The starting design is an antibody Fv modelled against the protein adenylyltransferase MntA of Thermococcus cleftensis.

Starting design: VH: EVQLVESGGGLVQPGGSLRLSCAASGFTSGINFINWVRQAPGKGLEWVGEIILSGGLVTTHYAESVKGRFTISRDDSKNSLYLQMNSLKTEDTAVYYCAREHKKSSWSSGDDDDSNPWGQGTTVTVSS VL: DIVMTQTPLSLSVTPGQPASISCKSSQSFSSPVGLRRINWVLQKPGQSPQRLIYEVSKRDSGVPDRFSGSGSGTDFTLKISRVEAEDVGVYYCMQSRLVTTFGQGTKLEIK

Target: MAMLTLEEIESILTAHKKELRERFGVREIGVFGSYVRGEAKEDSDVDILVDFEEIPSLLKFIELEEYLEALLGLRVDLVMKSSLKSGIAKTVLREVVYV

Here is the predicted structure of the unmutated complex.
Amino acid sequence: MAMLTLEEIESILTAHKKELRERFGVREIGVFGSYVRGEAKEDSDVDILVDFEEIPSLLKFIELEEYLEALLGLRVDLVMKSSLKSGIAKTVLREVVYV
Amino acid sequence: EVQLVESGGGLVQPGGSLRLSCAASGFTSGINFINWVRQAPGKGLEWVGEIILSGGLVTTHYAESVKGRFTISRDDSKNSLYLQMNSLKTEDTAVYYCAREHKKSSWSSGDDDDSNPWGQGTTVTVSS
Amino acid sequence: DIVMTQTPLSLSVTPGQPASISCKSSQSFSSPVGLRRINWVLQKPGQSPQRLIYEVSKRDSGVPDRFSGSGSGTDFTLKISRVEAEDVGVYYCMQSRLVTTFGQGTKLEIK
């Protein structure tokens, strides 16, 4: 039900930057997709692009995704930058708003 | 500090080839959009293409007028980008610039250069 | 491709007077992503181009506050509140959403 604005999402992520870096090894984090394009609807996932100091285990990656969902109160689609396919990389990299 | 220096321009006949270089350093974090832009004598700016660098990701895009003839590449062992120009036409005559657009990651330490410089240009003349 | 159309193509301005350059796009830029792709570039005589304004209205580092940008949708404007001699050159609006395109350029001269 509750939607957040892009600005609110950025604010929440910025406020937790230290924990994201220290607990999860996040090097870069940004928002892309419908929230950045101004096309988000009530049922839209928040698309988050993440890069790490070291590639995390699958368990740690799922833990991060769940942490972000709890933090934002929204469904999160967490995408690791190293996993971007060349066909979509340009679109994502041009539109991403880093926090 | 990031600086861009183009080289490799010259005189070539139609149908010929040239390889331009863009010497650059400092692409350590964030997203680097390196653009080739040309300016024909007495004319405005025209985008030729780009190479996007983000960590290990590399992707390229081209203007329709050069697609299939021009290729942008990077030498991983050098701080250089290349524009390979094949099947040159007289309308390719221009000063060629490389230019950086940087998307900073605020999570990196403060060592990143966030400048968006243009090089000084190199001249390509295609004449029969 | 998105066409960027500048008016006027030439300006002659007395030092200290304001100047205004209009840029119209063939497609709308009303979303945050689209607006982040609107820039202004200045090419001074005998020099390479340099970025002046990015994301419609943000001044690049070292750009004096007499320069301001504004706009949304299809209409974008660059204003110089008081033109100085070092402002001479050709001003280009541009968009870089997918394929980068430039306006035709506006040559600013001192009267």
């Amino acid at each position: 039900m509750a939607m957040l604005t892009l600005e609110e999402i950025e604010s929440i992520l910025t406020a937790h930057k230290k924990e994201l870096r220290e607990r999860f090894g996040v090097r870069e984090i940004g928002v892309f997709g419908s929230y950045v394009r101004g096309e988000a609807k009530e049922d839209s996932d928040v698309d988050i692009l993440v890069d790490f100091e070291e590639i995390p285990s699958l368990l740690k990656f799922i833990e991060l995704e769940e942490y972000l969902e709890a933090l934002l109160g929204l469904r999160v689609d967490l995408v690791m930058k190293s996993s971007l396919k060349s066909g979509i990389a340009k679109t994502v990299l041009r539109e991403v708003v880093y926090v | 500090e990031v600086q861009l220096v183009e080289s490799g321009g010259g005189l070539v006949q139609p149908g010929g080839s040239l390889r331009l270089s863009c010497a650059a350093s400092g692409f350590t974090s964030g997203i680097n959009f390196i653009n080739w832009v040309r300016q024909a004598p007495g004319k405005g700016l025209e985008w030729v293409g780009e190479i996007i660098l983000s960590g290990g990701l590399v992707t390229t895009h081209y203007a329709e007028s050069v697609k299939g003839r021009f290729t942008i590449s990077r030498d991983d062992s050098k701080n250089s980008l290349y524009l390979q120009m094949n099947s040159l036409k007289t309308e390719d005559t221009a000063v060629y610039y490389c230019a950086r657009e940087h998307k900073k990651s605020s999570w990196s330490s403060g060592d990143d250069d966030d400048s968006n410089p243009w090089g000084q240009g190199t001249t390509v003349t295609v004449s029969s | 491709d998105i066409v960027m159309t500048q008016t006027p193509l030439s300006l002659s301005v007395t030092p200290g007077q304001p100047a205004s350059i209009s840029c119209k796009s063939s497609q709308s830029f009303s979303s945050p992503v689209g607006l982040r792709r609107i820039n202004w570039v200045l090419q001074k005589p005998g020099q390479s181009p340099q970025r002046l304004i990015y994301e419609v209205s943000k001044r690049d580092s070292g750009v004096p506050d007499r320069f301001s940008g504004s706009g949304s949708g299809t209409d974008f404007t660059l204003k110089i509140s008081r033109v100085e001699a070092e402002d001479v050159g050709v001003y280009y609006c541009m968009q870089s959403r997918l394929v980068t395109t430039f306006g035709q350029g506006t040559k600013l001269e001192i009267k």

Binder residues carry H: (heavy) or L: (light) and are numbered sequentially along each chain, while unprefixed residues belong to the target. The structures are computed, not measured, so read every effect on binding as a prediction.

Both chains gather around the target helix bearing Lys90, Leu93 and Arg94. CDR-H3 reaches to the strand at Arg27 and the helix at Lys17, while CDR-L1 rests against Val36 and Arg37. Each step is compared with the working design, the best so far.

H:Ser29 in CDR-H1 only grazes Glu28. Would H:S29G be preferred over the starting design? No, neither is predicted to bind better, and serine stays. Glycine grazes Glu28 too, suggesting that the hydroxyl contributes little.

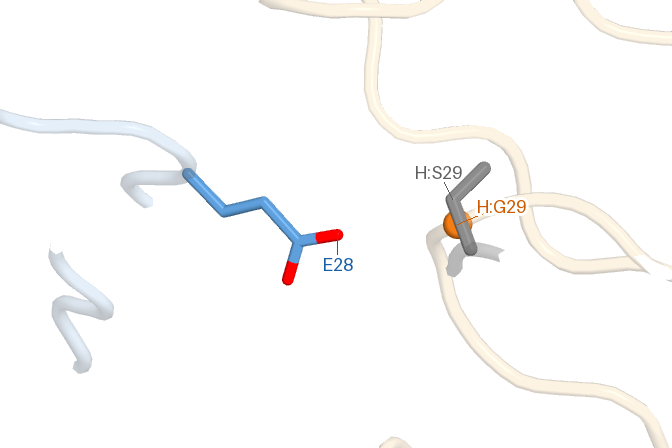
H:S29G beside Glu28, with the old side chain gray, the new residue orange and the target blue. Each close-up shows one of several predicted models, with close polar atoms joined by dashes; the discussion ignores those that don't recur across predictions.

L:Arg37 in CDR-L1 lies near Arg94, also positive, and H:Ser29 still skims Glu28. After H:S29G+L:R37Q, how well does the antibody bind? Probably better, by the prediction, and both substitutions enter the working design. L:Gln37 makes only faint contact with Arg94. Since H:S29G alone was neutral, the likely gain is relief of charge repulsion.

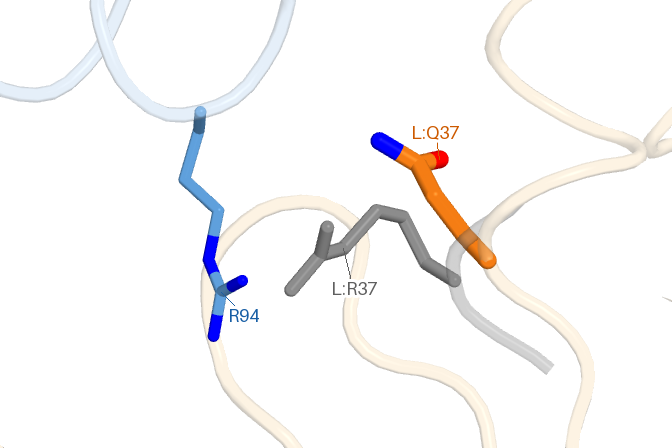
L:R37Q beside Arg94.

H:Trp107 in CDR-H3 lies against Lys17, Leu20, Val26, Arg27 and Ile29 and hydrogen-bonds to the Val99 backbone. Does H:W107Y leave the target bound more firmly? No, less firmly in the model, so tryptophan stays. Tyrosine adds Glu28 but misses Leu20 and the Val99 bond. The broader indole and its NH may fit better in this version of the antibody.

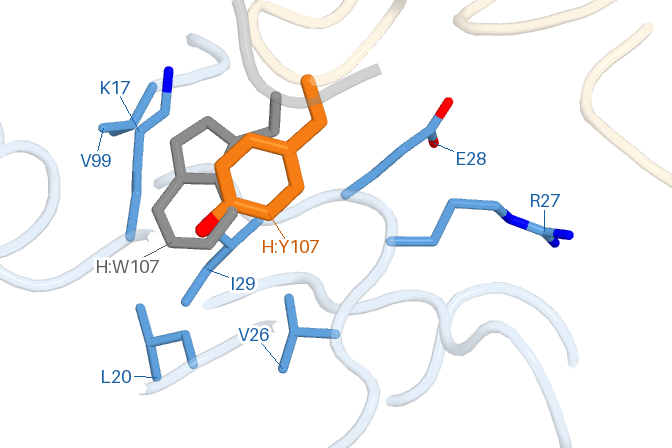
H:W107Y among Lys17, Leu20, Val26 to Ile29, and Val99.

In the same loop, H:Ser105 touches Glu28 and Tyr98, and H:Ser106 hydrogen-bonds with Lys17 and the Val99 backbone. Is H:S105R+H:S106Q a help, a hindrance or neither? A predicted hindrance, so both serines remain. Glutamine keeps the Val99 bond, but arginine brings positive charge near Arg27, and H:Trp107 loses Leu20 and its own Val99 bond. Repulsion or crowding could be responsible, and neither substitution can be singled out.

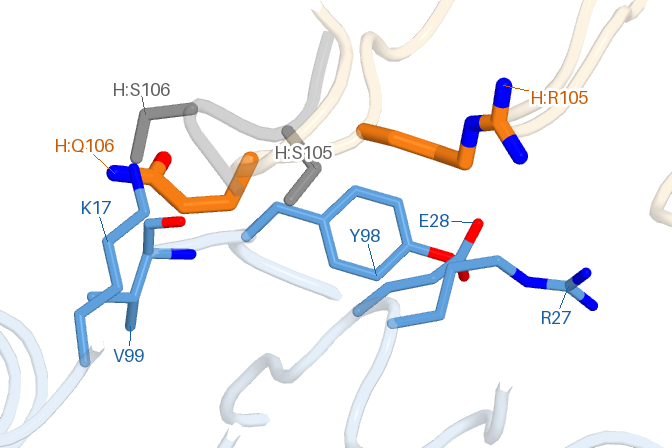
H:S105R+H:S106Q with Lys17, Arg27, Glu28, Tyr98 and Val99.

H:Glu101 in CDR-H3 forms a salt bridge with Arg94, while L:Pro32 in CDR-L1 brushes Leu6, Val36 and Gly38. Does H:E101Q+L:P32V cost anything? Yes, computed binding falls, and the pair is dropped. Glutamine offers Arg94 only a hydrogen bond, and valine just reaches Val36. The lost charge pairing is a plausible cause, although removing proline may also loosen its loop.

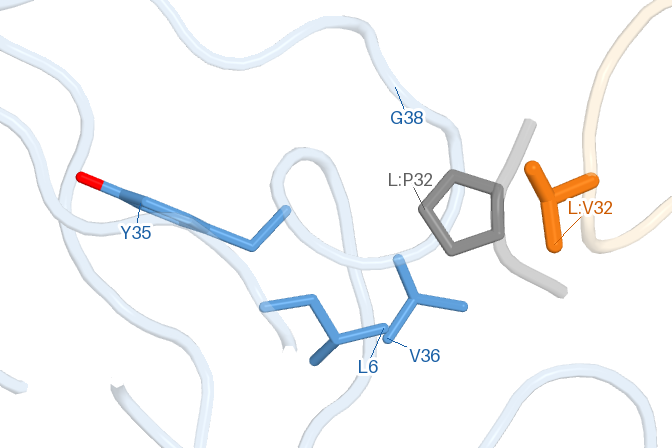
L:P32V near Leu6, Tyr35, Val36 and Gly38.

L:Ser31 in CDR-L1 rests on the target's Arg37. Would L:S31L be preferred over the working design? No, their predicted binding is about equal, and serine is kept. Leucine only brushes Val36, so its larger nonpolar surface apparently finds little to bury. Heavy-chain contacts shift, with both gains and losses.

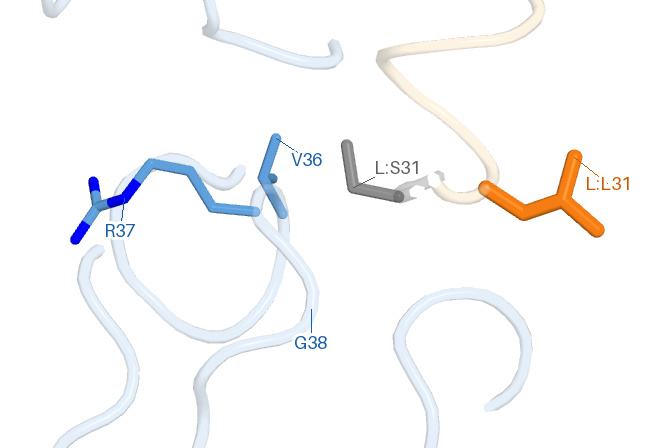
L:S31L near the target's Val36, Arg37 and Gly38.

H:Trp107 still spans the patch around Leu20 and Ile29 and bonds to Val99. How well does the antibody bind after H:W107L? Probably less well, the modelling says, and tryptophan is retained. Leucine keeps much of the packing and makes backbone hydrogen bonds with Arg21 and Arg27, but loses Leu20 and Val99. A smaller, purely nonpolar side chain seems insufficient here.

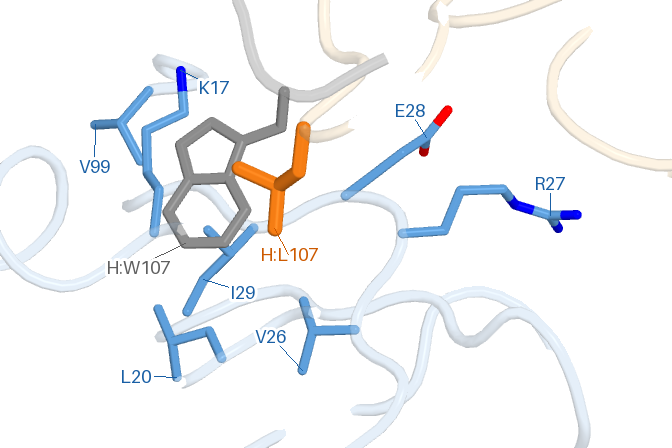
H:W107L among Lys17, Leu20, Val26 to Ile29, and Val99.

L:Arg97 in CDR-L3 has only glancing contact with Arg94. Is the target held more firmly with L:R97Y? Yes, slightly more firmly by prediction, and tyrosine joins the working design. It has no lasting target contact, though H:Leu57 now meets Leu84. Removing another positive charge near Arg94 may help, but the contacts offer no clear explanation.

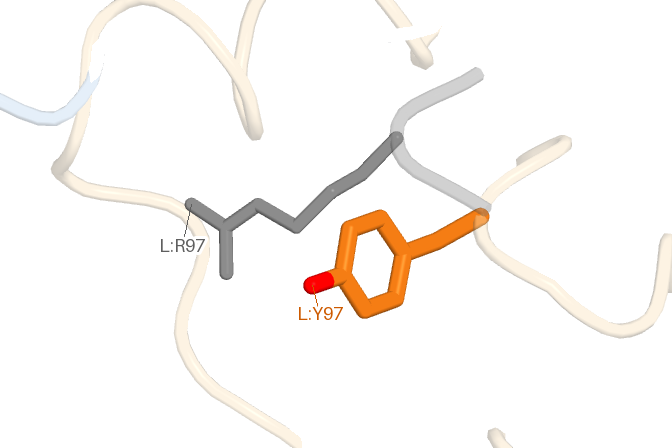
L:R97Y, with no target residue close enough to draw.

L:Gln37 sits just within reach of Arg94. What is the verdict on the reversal L:Q37R: help, hindrance or neither? A hindrance in the model, so glutamine stays. Arginine gains a hydrogen bond to the Arg94 backbone but again puts like charges together. Repulsion appears to outweigh that bond, in agreement with the earlier step at this position.

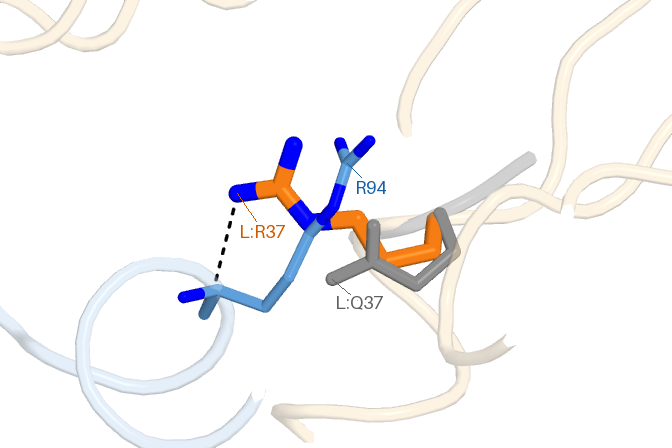
L:Q37R beside Arg94.

L:Leu98 in CDR-L3 hydrogen-bonds to Lys90 through its backbone. Does L:L98I cost any binding? No, predicted binding holds, but without a gain leucine remains. The isoleucine backbone bonds to Arg94 instead, and heavy-chain contacts are reshuffled. Because both isomers engage through the main chain, their branching probably matters little.

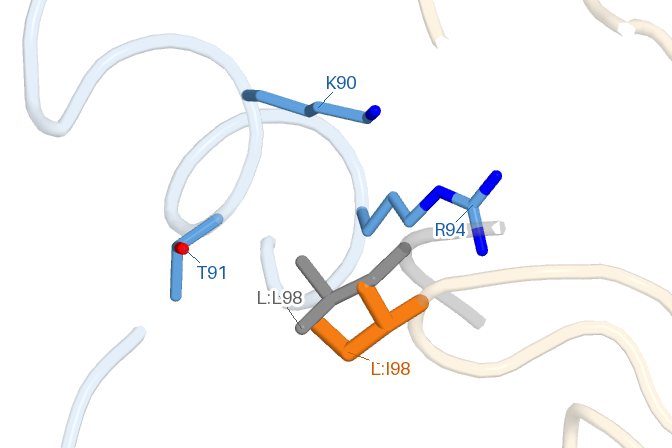
L:L98I near Lys90, Thr91 and Arg94.

H:Glu50 in CDR-H2 forms salt bridges with Lys90 and Arg94, and L:Gln37 skims the latter. Would H:E50Q+L:Q37E be preferred? No, the working design is expected to bind better and is kept. L:Glu37 gains a salt bridge to Arg94, but H:Gln50 makes only a hydrogen bond to Lys90. An acid reaching both basic residues may be worth more than one reaching Arg94 alone, though neither substitution is tested separately.

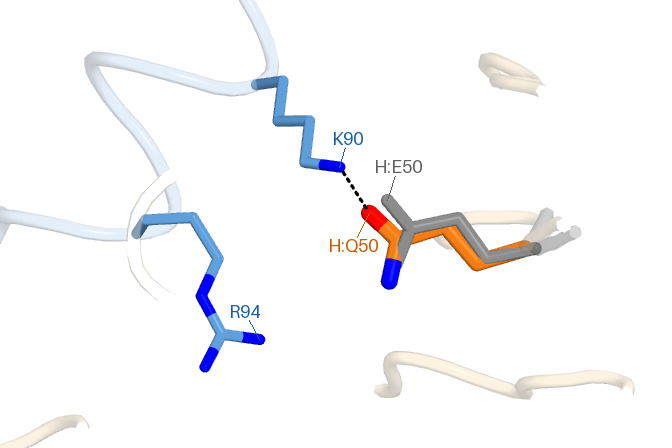
H:E50Q with Lys90 and Arg94.

In CDR-H1, H:Gly29 grazes Glu28 and H:Ile31 nestles against Leu93 and Tyr98. After H:G29K+H:I31R, how well does the antibody bind? Far less well, according to the prediction, and the pair is discarded. The complex cannot be modelled reliably, so the new contacts are unknown. Placing a charge against a nonpolar patch is one possible cause, but the lysine may contribute too.

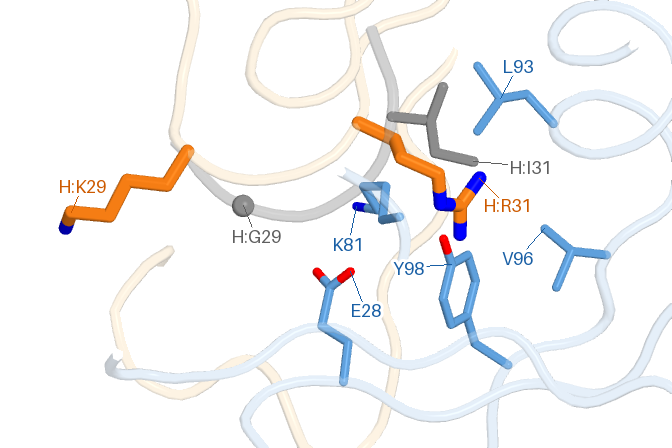
H:G29K+H:I31R with Glu28, Lys81, Leu93, Val96 and Tyr98.

With L:Tyr97 now in place, H:Trp107 touches Arg21 as well as its earlier partners. Does H:W107Y hold the target more firmly in this setting? No, about as firmly in the model, and tryptophan stays. Tyrosine contacts Lys17, Arg27 and Glu28, again missing Leu20 and Val99. Those losses evidently do not always carry a penalty, and the contacts do not explain why the two attempts differ.

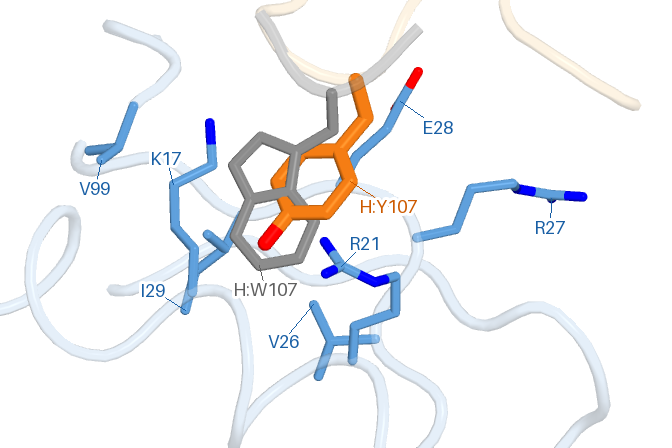
H:W107Y among Lys17, Arg21, Val26 to Ile29, and Val99.

H:Ser54 in CDR-H2 leans on Lys81 and Leu93 and hydrogen-bonds to Lys81. Does H:S54A help, hinder or do neither? It is a slight predicted help and is carried forward. Alanine gives up the bond but keeps the packing, while the H:Gly30 backbone now bonds to Lys81 and L:Gln37 to the Arg94 backbone. A methyl group may suit Leu93 better, with little lost when Lys81 finds another partner.

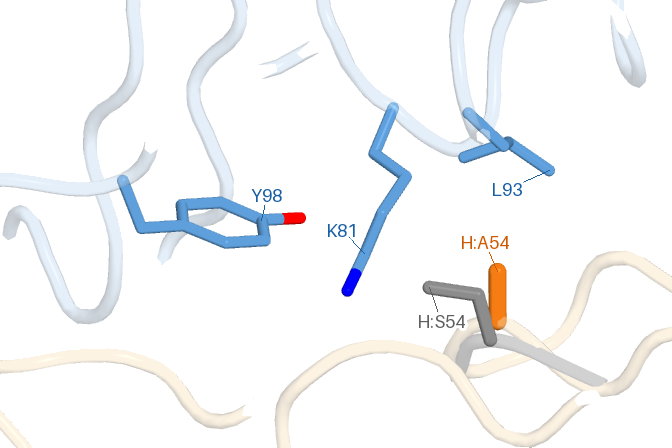
H:S54A with Lys81, Leu93 and Tyr98.

The backbone of H:Gly30 in CDR-H1 bonds to Glu28 and Lys81, while L:Ser31 lightly touches the target's Arg37. Is there a cost to H:G30W+L:S31E? Yes, a large loss of predicted binding, and neither is adopted. No dependable placement emerges from which to read contacts. Tryptophan may not fit where glycine approaches so closely, but its effect cannot be separated from the glutamate's.

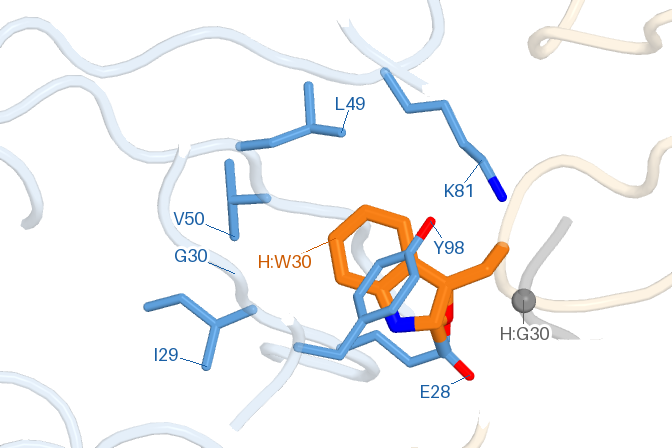
H:G30W with the target's Glu28, Ile29, Gly30, Leu49, Val50, Lys81 and Tyr98.

The best design overall carries H:S29G+H:S54A+L:R37Q+L:R97Y. It is predicted to bind far better than the start, with moderate confidence in the modelled interface.

Final design: VH: EVQLVESGGGLVQPGGSLRLSCAASGFTGGINFINWVRQAPGKGLEWVGEIILAGGLVTTHYAESVKGRFTISRDDSKNSLYLQMNSLKTEDTAVYYCAREHKKSSWSSGDDDDSNPWGQGTTVTVSS VL: DIVMTQTPLSLSVTPGQPASISCKSSQSFSSPVGLRQINWVLQKPGQSPQRLIYEVSKRDSGVPDRFSGSGSGTDFTLKISRVEAEDVGVYYCMQSYLVTTFGQGTKLEIK

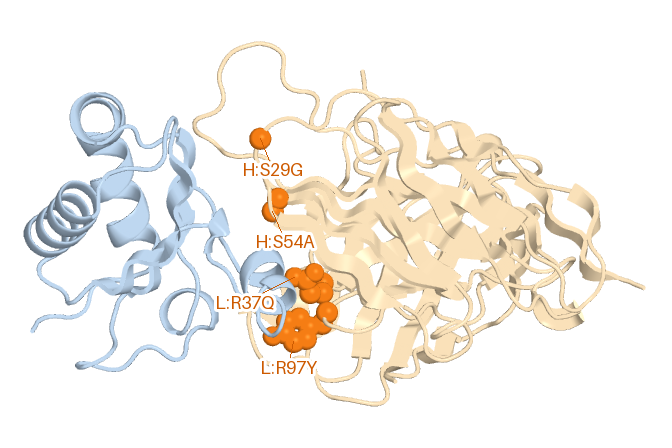
The final complex, with the target pale blue, the binder pale orange and the changed side chains as orange spheres.

The predictions favor a binder arranged around Lys90 and Arg94, with acids at H:50 and H:101 and neutral side chains at L:37 and L:97. H:Lys103, never varied, supplies hydrogen bonds to the neighboring target backbone. Around Leu93 they favor nonpolar packing from H:Ile31, H:Phe33 and H:Ala54, with glycine at H:30 close to Glu28 and Lys81. The patch around Leu20 and Ile29 suits a large aromatic at H:107, most consistently tryptophan, preceded by small serines. The modest changes H:S29G, L:S31L and L:L98I make little predicted difference.

The models argue against positive charge near Arg94 and leucine at H:107. Less certainly, because those substitutions come in pairs, they also discourage neutralizing the two acids, placing arginine beside Arg27, and adding bulk or positive charge to CDR-H1.